A binder to this site had to cover small hydrophobic side chains and exposed strand edges while accommodating the many arginines and glutamates among them. The target was an SseB protein N-terminal domain-containing protein from Streptomyces, possibly a single domain of it, and the binder was a 93-residue minibinder. Every structure and effect reported here was computed rather than measured.

Target: MTAESGLSAEQAVRLRVHRSQFRTRLGEFRRRRVLVPYGENGAALTVETHGARWLLAFTDEAALARYARARAEAGRTWRYRAVWGAAVLDAGVSAVAEAGLPCGVLVDAGDGERGMVLPPVVGIVPEAVAVNGPEIGTGTRVVGVLDMDSGAEAG

Starting binder: LREREYPVDFFKTEAFRRYVEESQAEEAGEVEEREMVVEPSPGGGGGESAYIRVMRALLEKNYREWEEAKKIAPNDPEILLHLRILRKMLDDL

Computed backbone of the complex, before any changes:
């Protein structure tokens, strides 16, 4: 549905550019090798927020190193796997989400403003595990956590 | 935000096997294991560590980008969902 009310032609162009830029960055992530750090026993490292998990992915070793340095505790060997970004989004996110919480991806989380947040929503992760996806998979998933928090914060 | 080991190697899961099968690209299942040694940051951390500062910068920049989009289309449900998720993450720092 095209948004028309209240938008000038200039505003419509700006919104289209924003969406195109995000989609381009997402496509670039999917088509490249990225580094996924893992801890002991092969377990993938995630960052956990209330209601969601986030896989960590890095575009190169320097980006991973910057993240490790920000941790101040990275005086050790870091182990990581190089995989396609699409594998992270289509398989990694799905595997983590089977545990019952939505899963997104943080790209280059040690790079501050240069990093990217890929939330677990339709168009980014598989629909079956997206928080706003239709109920079309074989499993059941509780996705109302974000909605409840949104309602609690709305004045 | 807390780092946590997710206890399953996702490369050995059904989800990964399905991804490889559905992709049918010969390289889709390639996984290369590597390691490196990273020296700690000089100066160390404090009450709000360098980690928290870097994470905040990431989240705030992404939030601002979607907030600019919201100014253009204030009722777009996709934009609002992105902002809701980012706000929750920022509140959880």
């Amino acid at each position: 549905m095209t948004a028309e009310s209240g938008l000038s032609a200039e505003q419509a162009v700006r919104l289209r550019v924003h969406r195109s830029q995000f989609r381009t960055r997402l496509g670039e992530f999917r088509r490249r090798r990225v580094l996924v750090p893992y801890g002991e026993n092969g377990a993938a490292l995630t960052v956990e927020t209330h209601g969601a998990r986030w896989l960590l992915a890095f575009t190169d070793e320097a980006a991973l190193a910057r993240y490790a340095r920000a941790r101040a505790e990275a005086g050790r060997t870091w182990r990581y796997r190089a995989v396609w970004g699409a594998a992270v989004l289509d398989a990694g996110v799905s595997a983590v989400a089977e545990a019952g919480l939505p899963c997104g991806v943080l790209v280059d989380a040690g790079d501050g403003e240069r990093g990217m947040v890929l939330p677990p929503v339709v168009g980014i992760v598989p629909e079956a595990v997206a928080v706003n996806g239709p109920e079309i998979g074989t499993g059941t998933r509780v996705v109302g956590v974000l909605d409840m928090d949104s309602g609690a914060e709305a004045g | 935000l807390r780092e946590r080991e997710y206890p399953v190697d996702f490369f050995k899961t059904e989800a990964f096997r399905r991804y490889v099968e559905e992709s049918q690209a010969e390289e889709a299942g390639e996984v290369e294991e590597r390691e490196m040694v990273v020296e700690p940051s000089p100066g160390g951390g404090g009450g709000e560590s360098a980690y928290i500062r870097v994470m905040r910068a990431l989240l705030e920049k992404n939030y601002r980008e979607w907030e600019e989009a919201k100014k253009i289309a204030p009722n777009d449900p996709e934009i609002l969902l992105h902002l809701r998720i980012l706000r929750k993450m920022l509140d959880d720092l």

## Design 1

Glu3Asp + Glu27Gln replaced a glutamate that hydrogen-bonded to target Tyr67 and paired with Arg71, and another that lay against target Trp84. Incorporating them was not predicted to alter affinity. The shorter Asp3 lost Tyr67 but kept the salt bridge, while Gln27 preserved the Trp84 contacts, which apparently needed no charge.

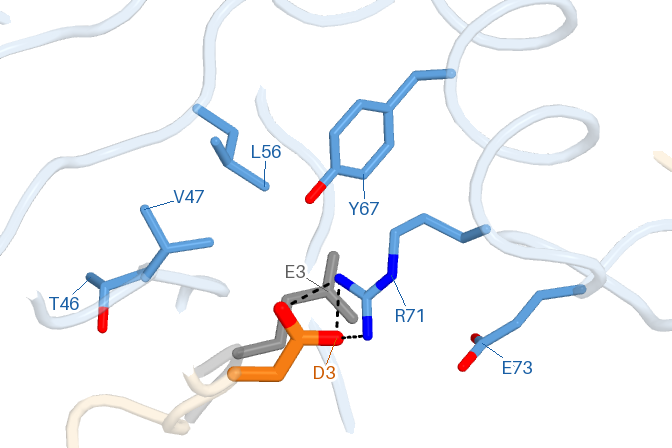
Glu3Asp near target Tyr67 and Arg71, with the old side chain gray, the new one orange and target residues blue. Dashes in these pictures mark polar contacts in a single prediction; the description keeps to bonds found in a majority of the models.

## Design 2

Arg34Lys + Arg84Met changed a strand residue contacting target Glu61 and Tyr80, and a helix residue grazing target Leu146 and Asp147. Predicted affinity came out even with the running best. Lys34 lost the Glu61 salt bridge but retained packing and backbone pairing with Tyr80, suggesting the bridge was dispensable. Met84 made no lasting contact.

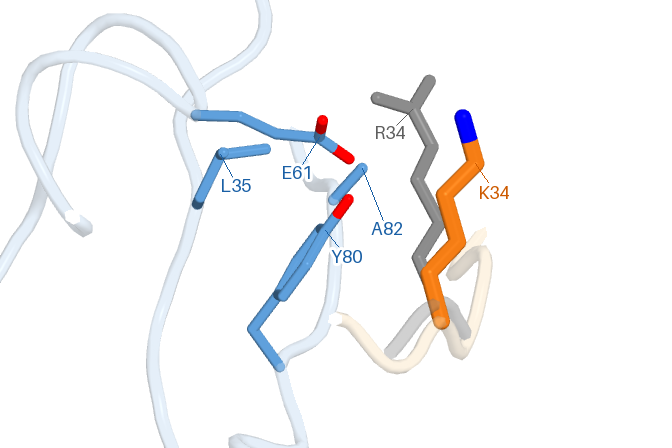
Arg34Lys near target Glu61 and Tyr80.

## Design 3

Glu78Lys + Lys88Ile altered third-helix residues that only brushed target Arg19 and Leu146, respectively. The variant offered no predicted gain or loss. Lys78 hydrogen-bonded to the target Val122 backbone, and Ile88 skimmed His50, Val145 and Met148, contacts probably too peripheral to matter.

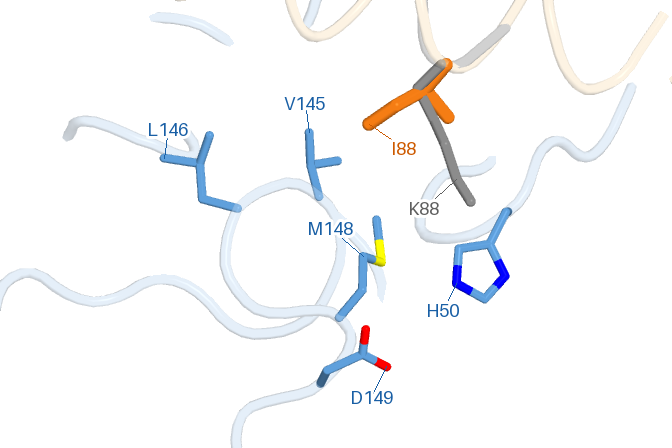
Lys88Ile near target His50, Val145 and Met148.

## Design 4

Ala50Tyr + Leu58Ala involved a second-helix alanine just reaching target Ala70 and a leucine packed against target Ala109, Gly112 and Gly115 through Val117. Given these replacements, the model expected unaltered binding. Tyr50 rested on Ala70, while Ala58 retained only Gly112. Either the gain offset the loss or neither mattered much.

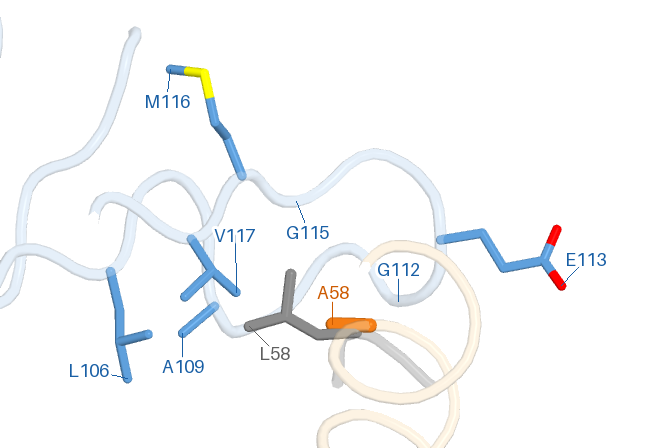
Leu58Ala near target Ala109, Gly112, Met116 and Val117.

## Design 5

Val37Asn + Pro40Tyr replaced a strand valine lying on target Thr77 and a loop proline at the fringe of target Ala74 and Gly75. Modelled binding was probably indistinguishable from the running best. Asn37 exchanged packing for a hydrogen bond to Thr77, whose methyl and hydroxyl can suit either partner. Tyr40 covered Ala74 and Gly75 without evident benefit.

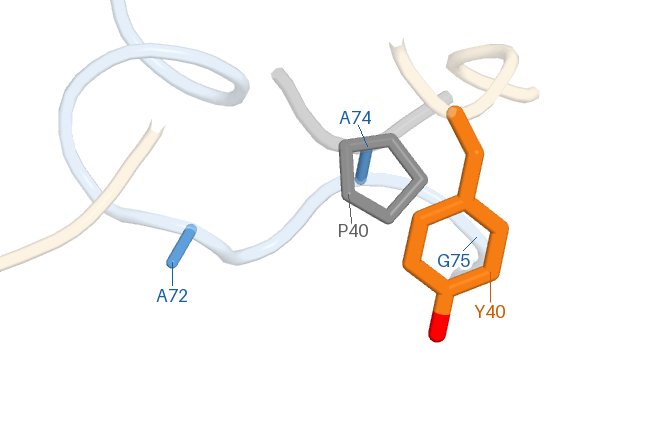
Pro40Tyr near target Ala74 and Gly75.

## Design 6

Glu30Phe + Asn62Thr changed a loop residue whose backbone bonded to target Arg33, and an asparagine hydrogen-bonded to the target backbone at Gly115 and Val117. Incorporating them left predicted affinity about the same. Phe30 kept the backbone bond, which needs no particular side chain. Thr62 lost its hydrogen bonds but still packed against Val117, perhaps sufficiently.

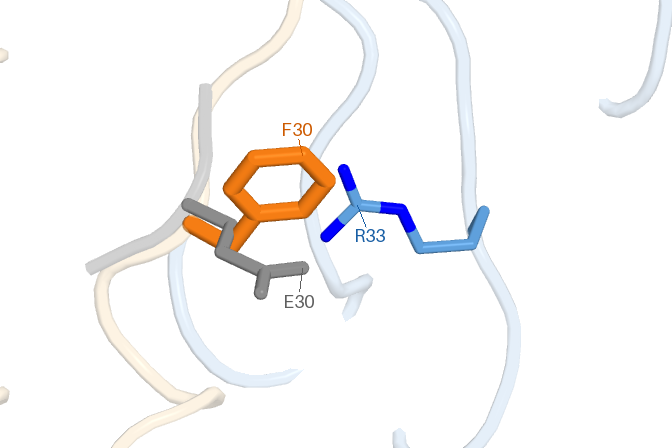
Glu30Phe near target Arg33.

## Design 7

Arg2Glu + Asp76Gln affected a strand residue paired with the target Glu48 backbone and a loop aspartate salt-bridged to target Arg19. Computed affinity came out level with the running best. Backbone pairing survived the charge reversal. Gln76 lost the salt bridge, but binder Glu78 took over Arg19, possibly compensating.

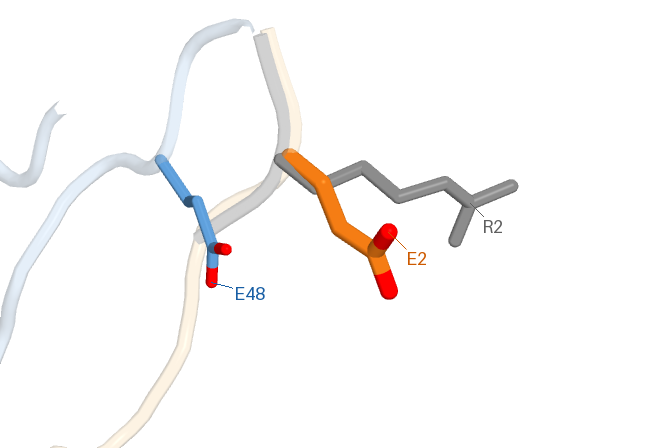
Arg2Glu near target Glu48.

## Design 8

Arg2Lys + Arg34Lys revisited the arginines paired with the target backbone at Glu48 and Tyr80. The variant was predicted neither to gain nor to lose. Both lysines maintained the pairing, and Lys34 again lacked the Glu61 salt bridge. Both positions appeared to contribute chiefly through their main chains.

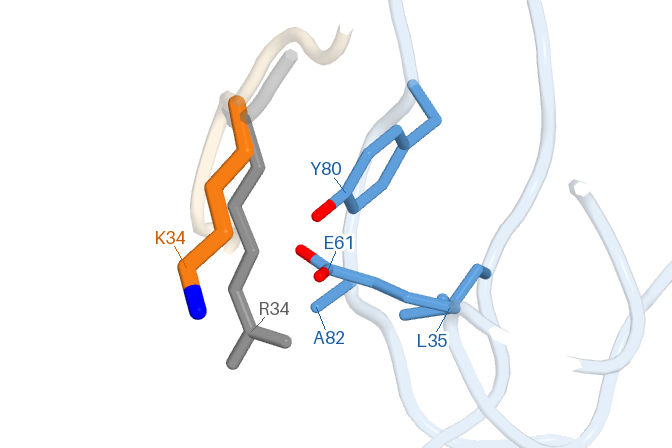
Arg34Lys near target Glu61, Tyr80 and Ala82.

## Design 9

Leu1Met + Glu35Tyr replaced the terminal residue, packed against target Val47 and Thr49, and a strand residue lying across target Thr77 and Arg79. Given this pair, expected binding was unchanged. Both new side chains kept the same partners, suggesting that these surfaces accepted more than one shape.

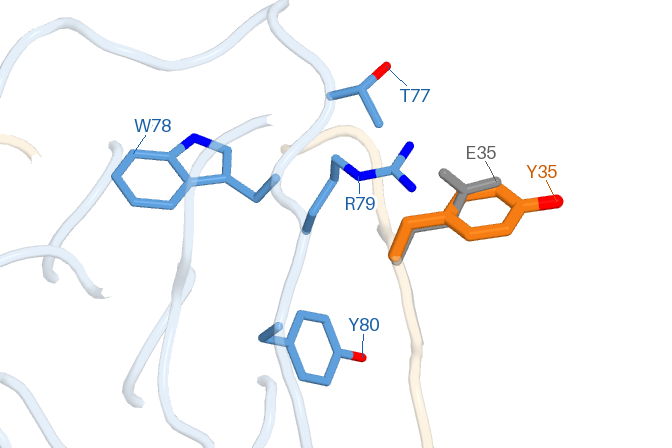
Glu35Tyr near target Thr77 and Arg79.

## Design 10

Phe16Ile + Glu65Tyr altered helix residues that respectively touched target Ala91 and made a backbone hydrogen bond to target His18. The prediction could not distinguish this design from the running best. Ile16 still met Ala91, and Tyr65 added hydrogen bonding to His18 and packing against His18 and Phe22. Binder Thr13 and Ala15 lost target Ala95, however, which may have cancelled any benefit.

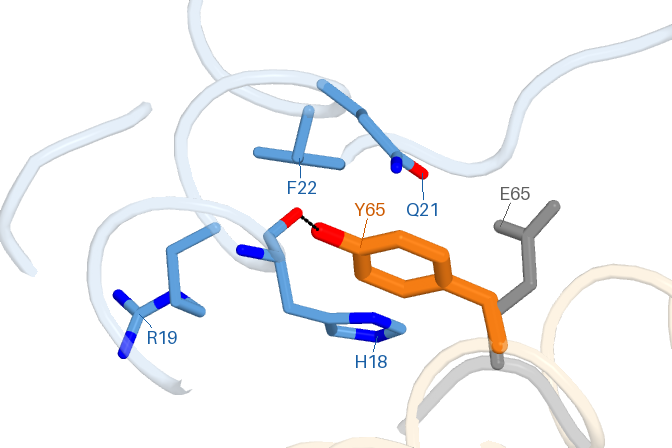
Glu65Tyr near target His18 and Phe22.

## Design 11

Leu1Met + Tyr6Phe combined the terminal replacement at target Val47 and Thr49 with one at a strand tyrosine, which paired with the target Ala44 backbone and packed against Arg53, Val96 and Ala99. Incorporating them was predicted to boost affinity, and this design became the running best.

Both residues kept their partners. Elsewhere, binder Val8 gained backbone pairing with target Ala44, and binder Lys88 reached target Met148. Removing the hydroxyl may have suited the nonpolar Val96 and Ala99, since burying an unpaired polar group is costly. Leu1Met had brought no gain in Design 9, which hinted at Phe6, but neither replacement was tested alone.

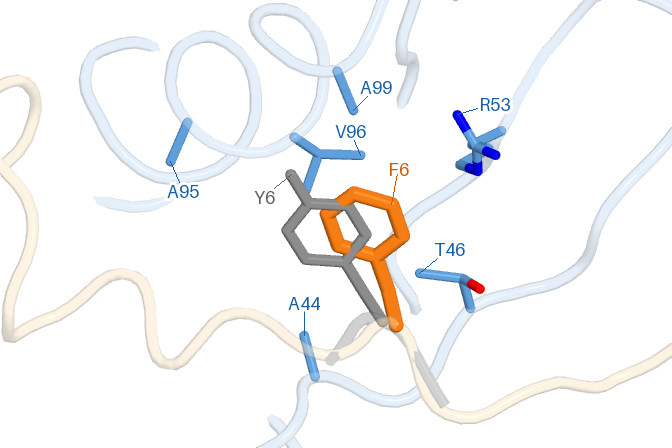
Tyr6Phe near target Ala44, Arg53, Val96 and Ala99.

## Design 12

Glu32Gly + Leu80Val changed a strand glutamate that salt-bridged to target Arg33 and paired with the Ala82 backbone, and a helix leucine with no persistent target contact. Predicted affinity came out behind the running best, and the pair was discarded.

Gly32 lost both interactions and only grazed target Tyr80 and Arg81, while binder Glu3 lost target Leu45 and Tyr67. Glycine's flexibility probably loosened the strand. Val80 stayed off the interface, although an effect on the binder's own fold could not be excluded.

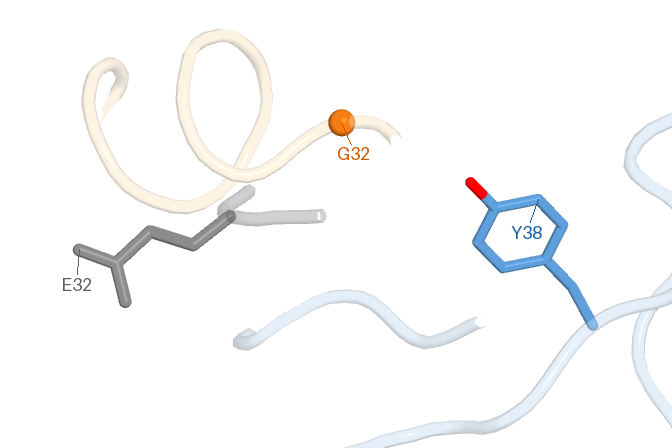
Glu32Gly near target Tyr38, with the old binder laid onto the new pose.

## Design 13

Phe11Thr + Ala15Tyr replaced a loop phenylalanine packed against target Arg81 and Val83, and a first-helix alanine facing target Ala91, Ser94 and Ala95. The variant was predicted to bind better and was kept as the running best, retaining Met1 and Phe6.

Tyr15 held the alanine's contacts and extended to target Glu98. Thr11 scarcely reached Arg81, while neighboring Phe10 gained target Ala91. The small side chains on this target helix plausibly left room for a ring to cover more surface, but the smaller residue 11 may also have let the loop settle. Their contributions were not separated.

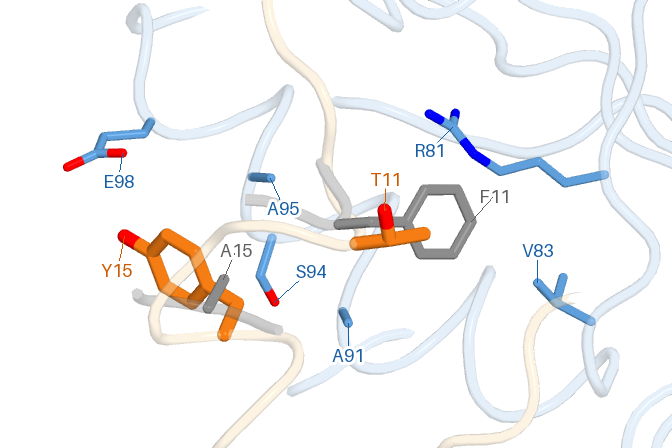
Ala15Tyr and Phe11Thr near target Arg81, Val83, Ala91, Ser94, Ala95 and Glu98.

## Design 14

Arg64Leu + Ile79Val altered helix residues that respectively formed a salt bridge with target Glu113 and lightly touched target Leu15. Given these replacements, the model expected essentially the same binding. Leu64 had no stable partner, and Val79 remained marginal. The lost bridge may have been worth little, as is common when water competes for charges.

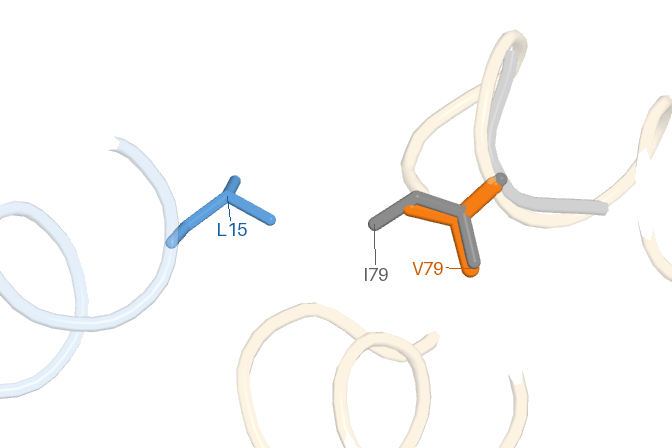
Ile79Val near target Leu15.

## Design 15

Glu39Ala + Ser41Thr changed loop residues beside target Arg69, the first bonded to it through the backbone and the second in only faint contact. Modelled affinity was probably no different from the running best. Ala39 kept the bond and Thr41 remained peripheral, suggesting little reliance on either side chain.

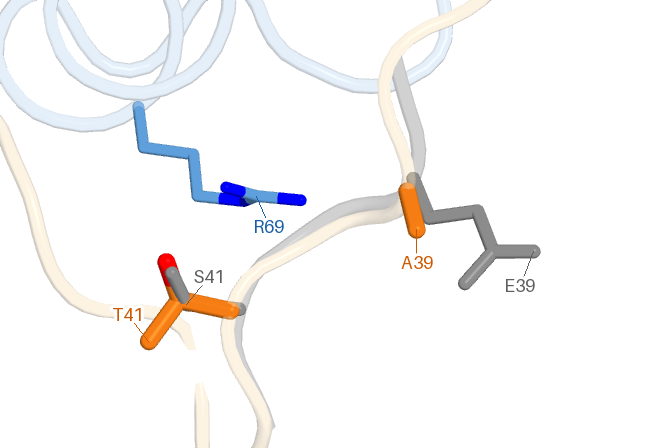
Glu39Ala and Ser41Thr near target Arg69.

## Final design and interface preferences

Design 13 was the overall best. It carried Leu1Met + Tyr6Phe + Phe11Thr + Ala15Tyr and was predicted to bind far better than the starting binder, with a confidently modelled interface.

Final binder: MREREFPVDFTKTEYFRRYVEESQAEEAGEVEEREMVVEPSPGGGGGESAYIRVMRALLEKNYREWEEAKKIAPNDPEILLHLRILRKMLDDL

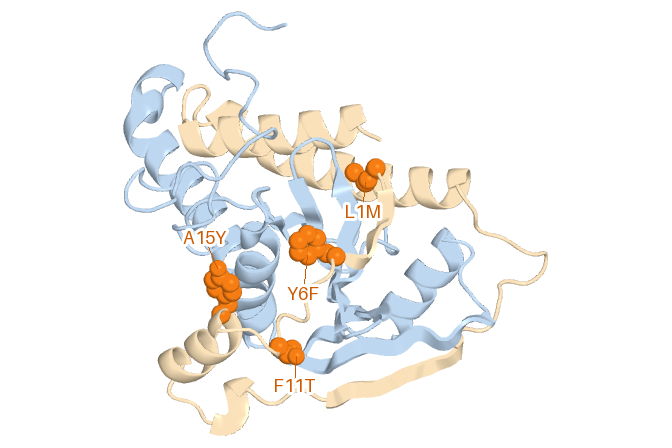
The final complex, with the target pale blue, the binder pale orange and side chains differing from the start as orange spheres.

The predictions favored a binder that paired one strand with target Ala44, Thr46 and Glu48, and another with target Trp78, Tyr80 and Ala82. Both improved designs included aromatic replacements facing the target helix from Ala91 to Ala99: phenylalanine at binder position 6, then tyrosine at 15. Each came with a partner replacement, methionine at 1 and threonine at 11, respectively.

Hydrophobic binder residues supplied much of the remaining contact, including Met36 against target Leu64 and Tyr80, Trp66 against target His18 and Phe22, and Ile85 and Met89 against target Trp54, although none of these was varied. Binder positions 2, 30 and 39 tolerated quite different side chains, and the salt bridges from 34, 64 and 76 appeared expendable. Added bulk at 40 or 65 brought no predicted gain in the pairs tried.

The predictions favored keeping glutamate at binder position 32, with its strand pairing and salt bridge to target Arg33. The combination to avoid was glycine there together with valine at 80.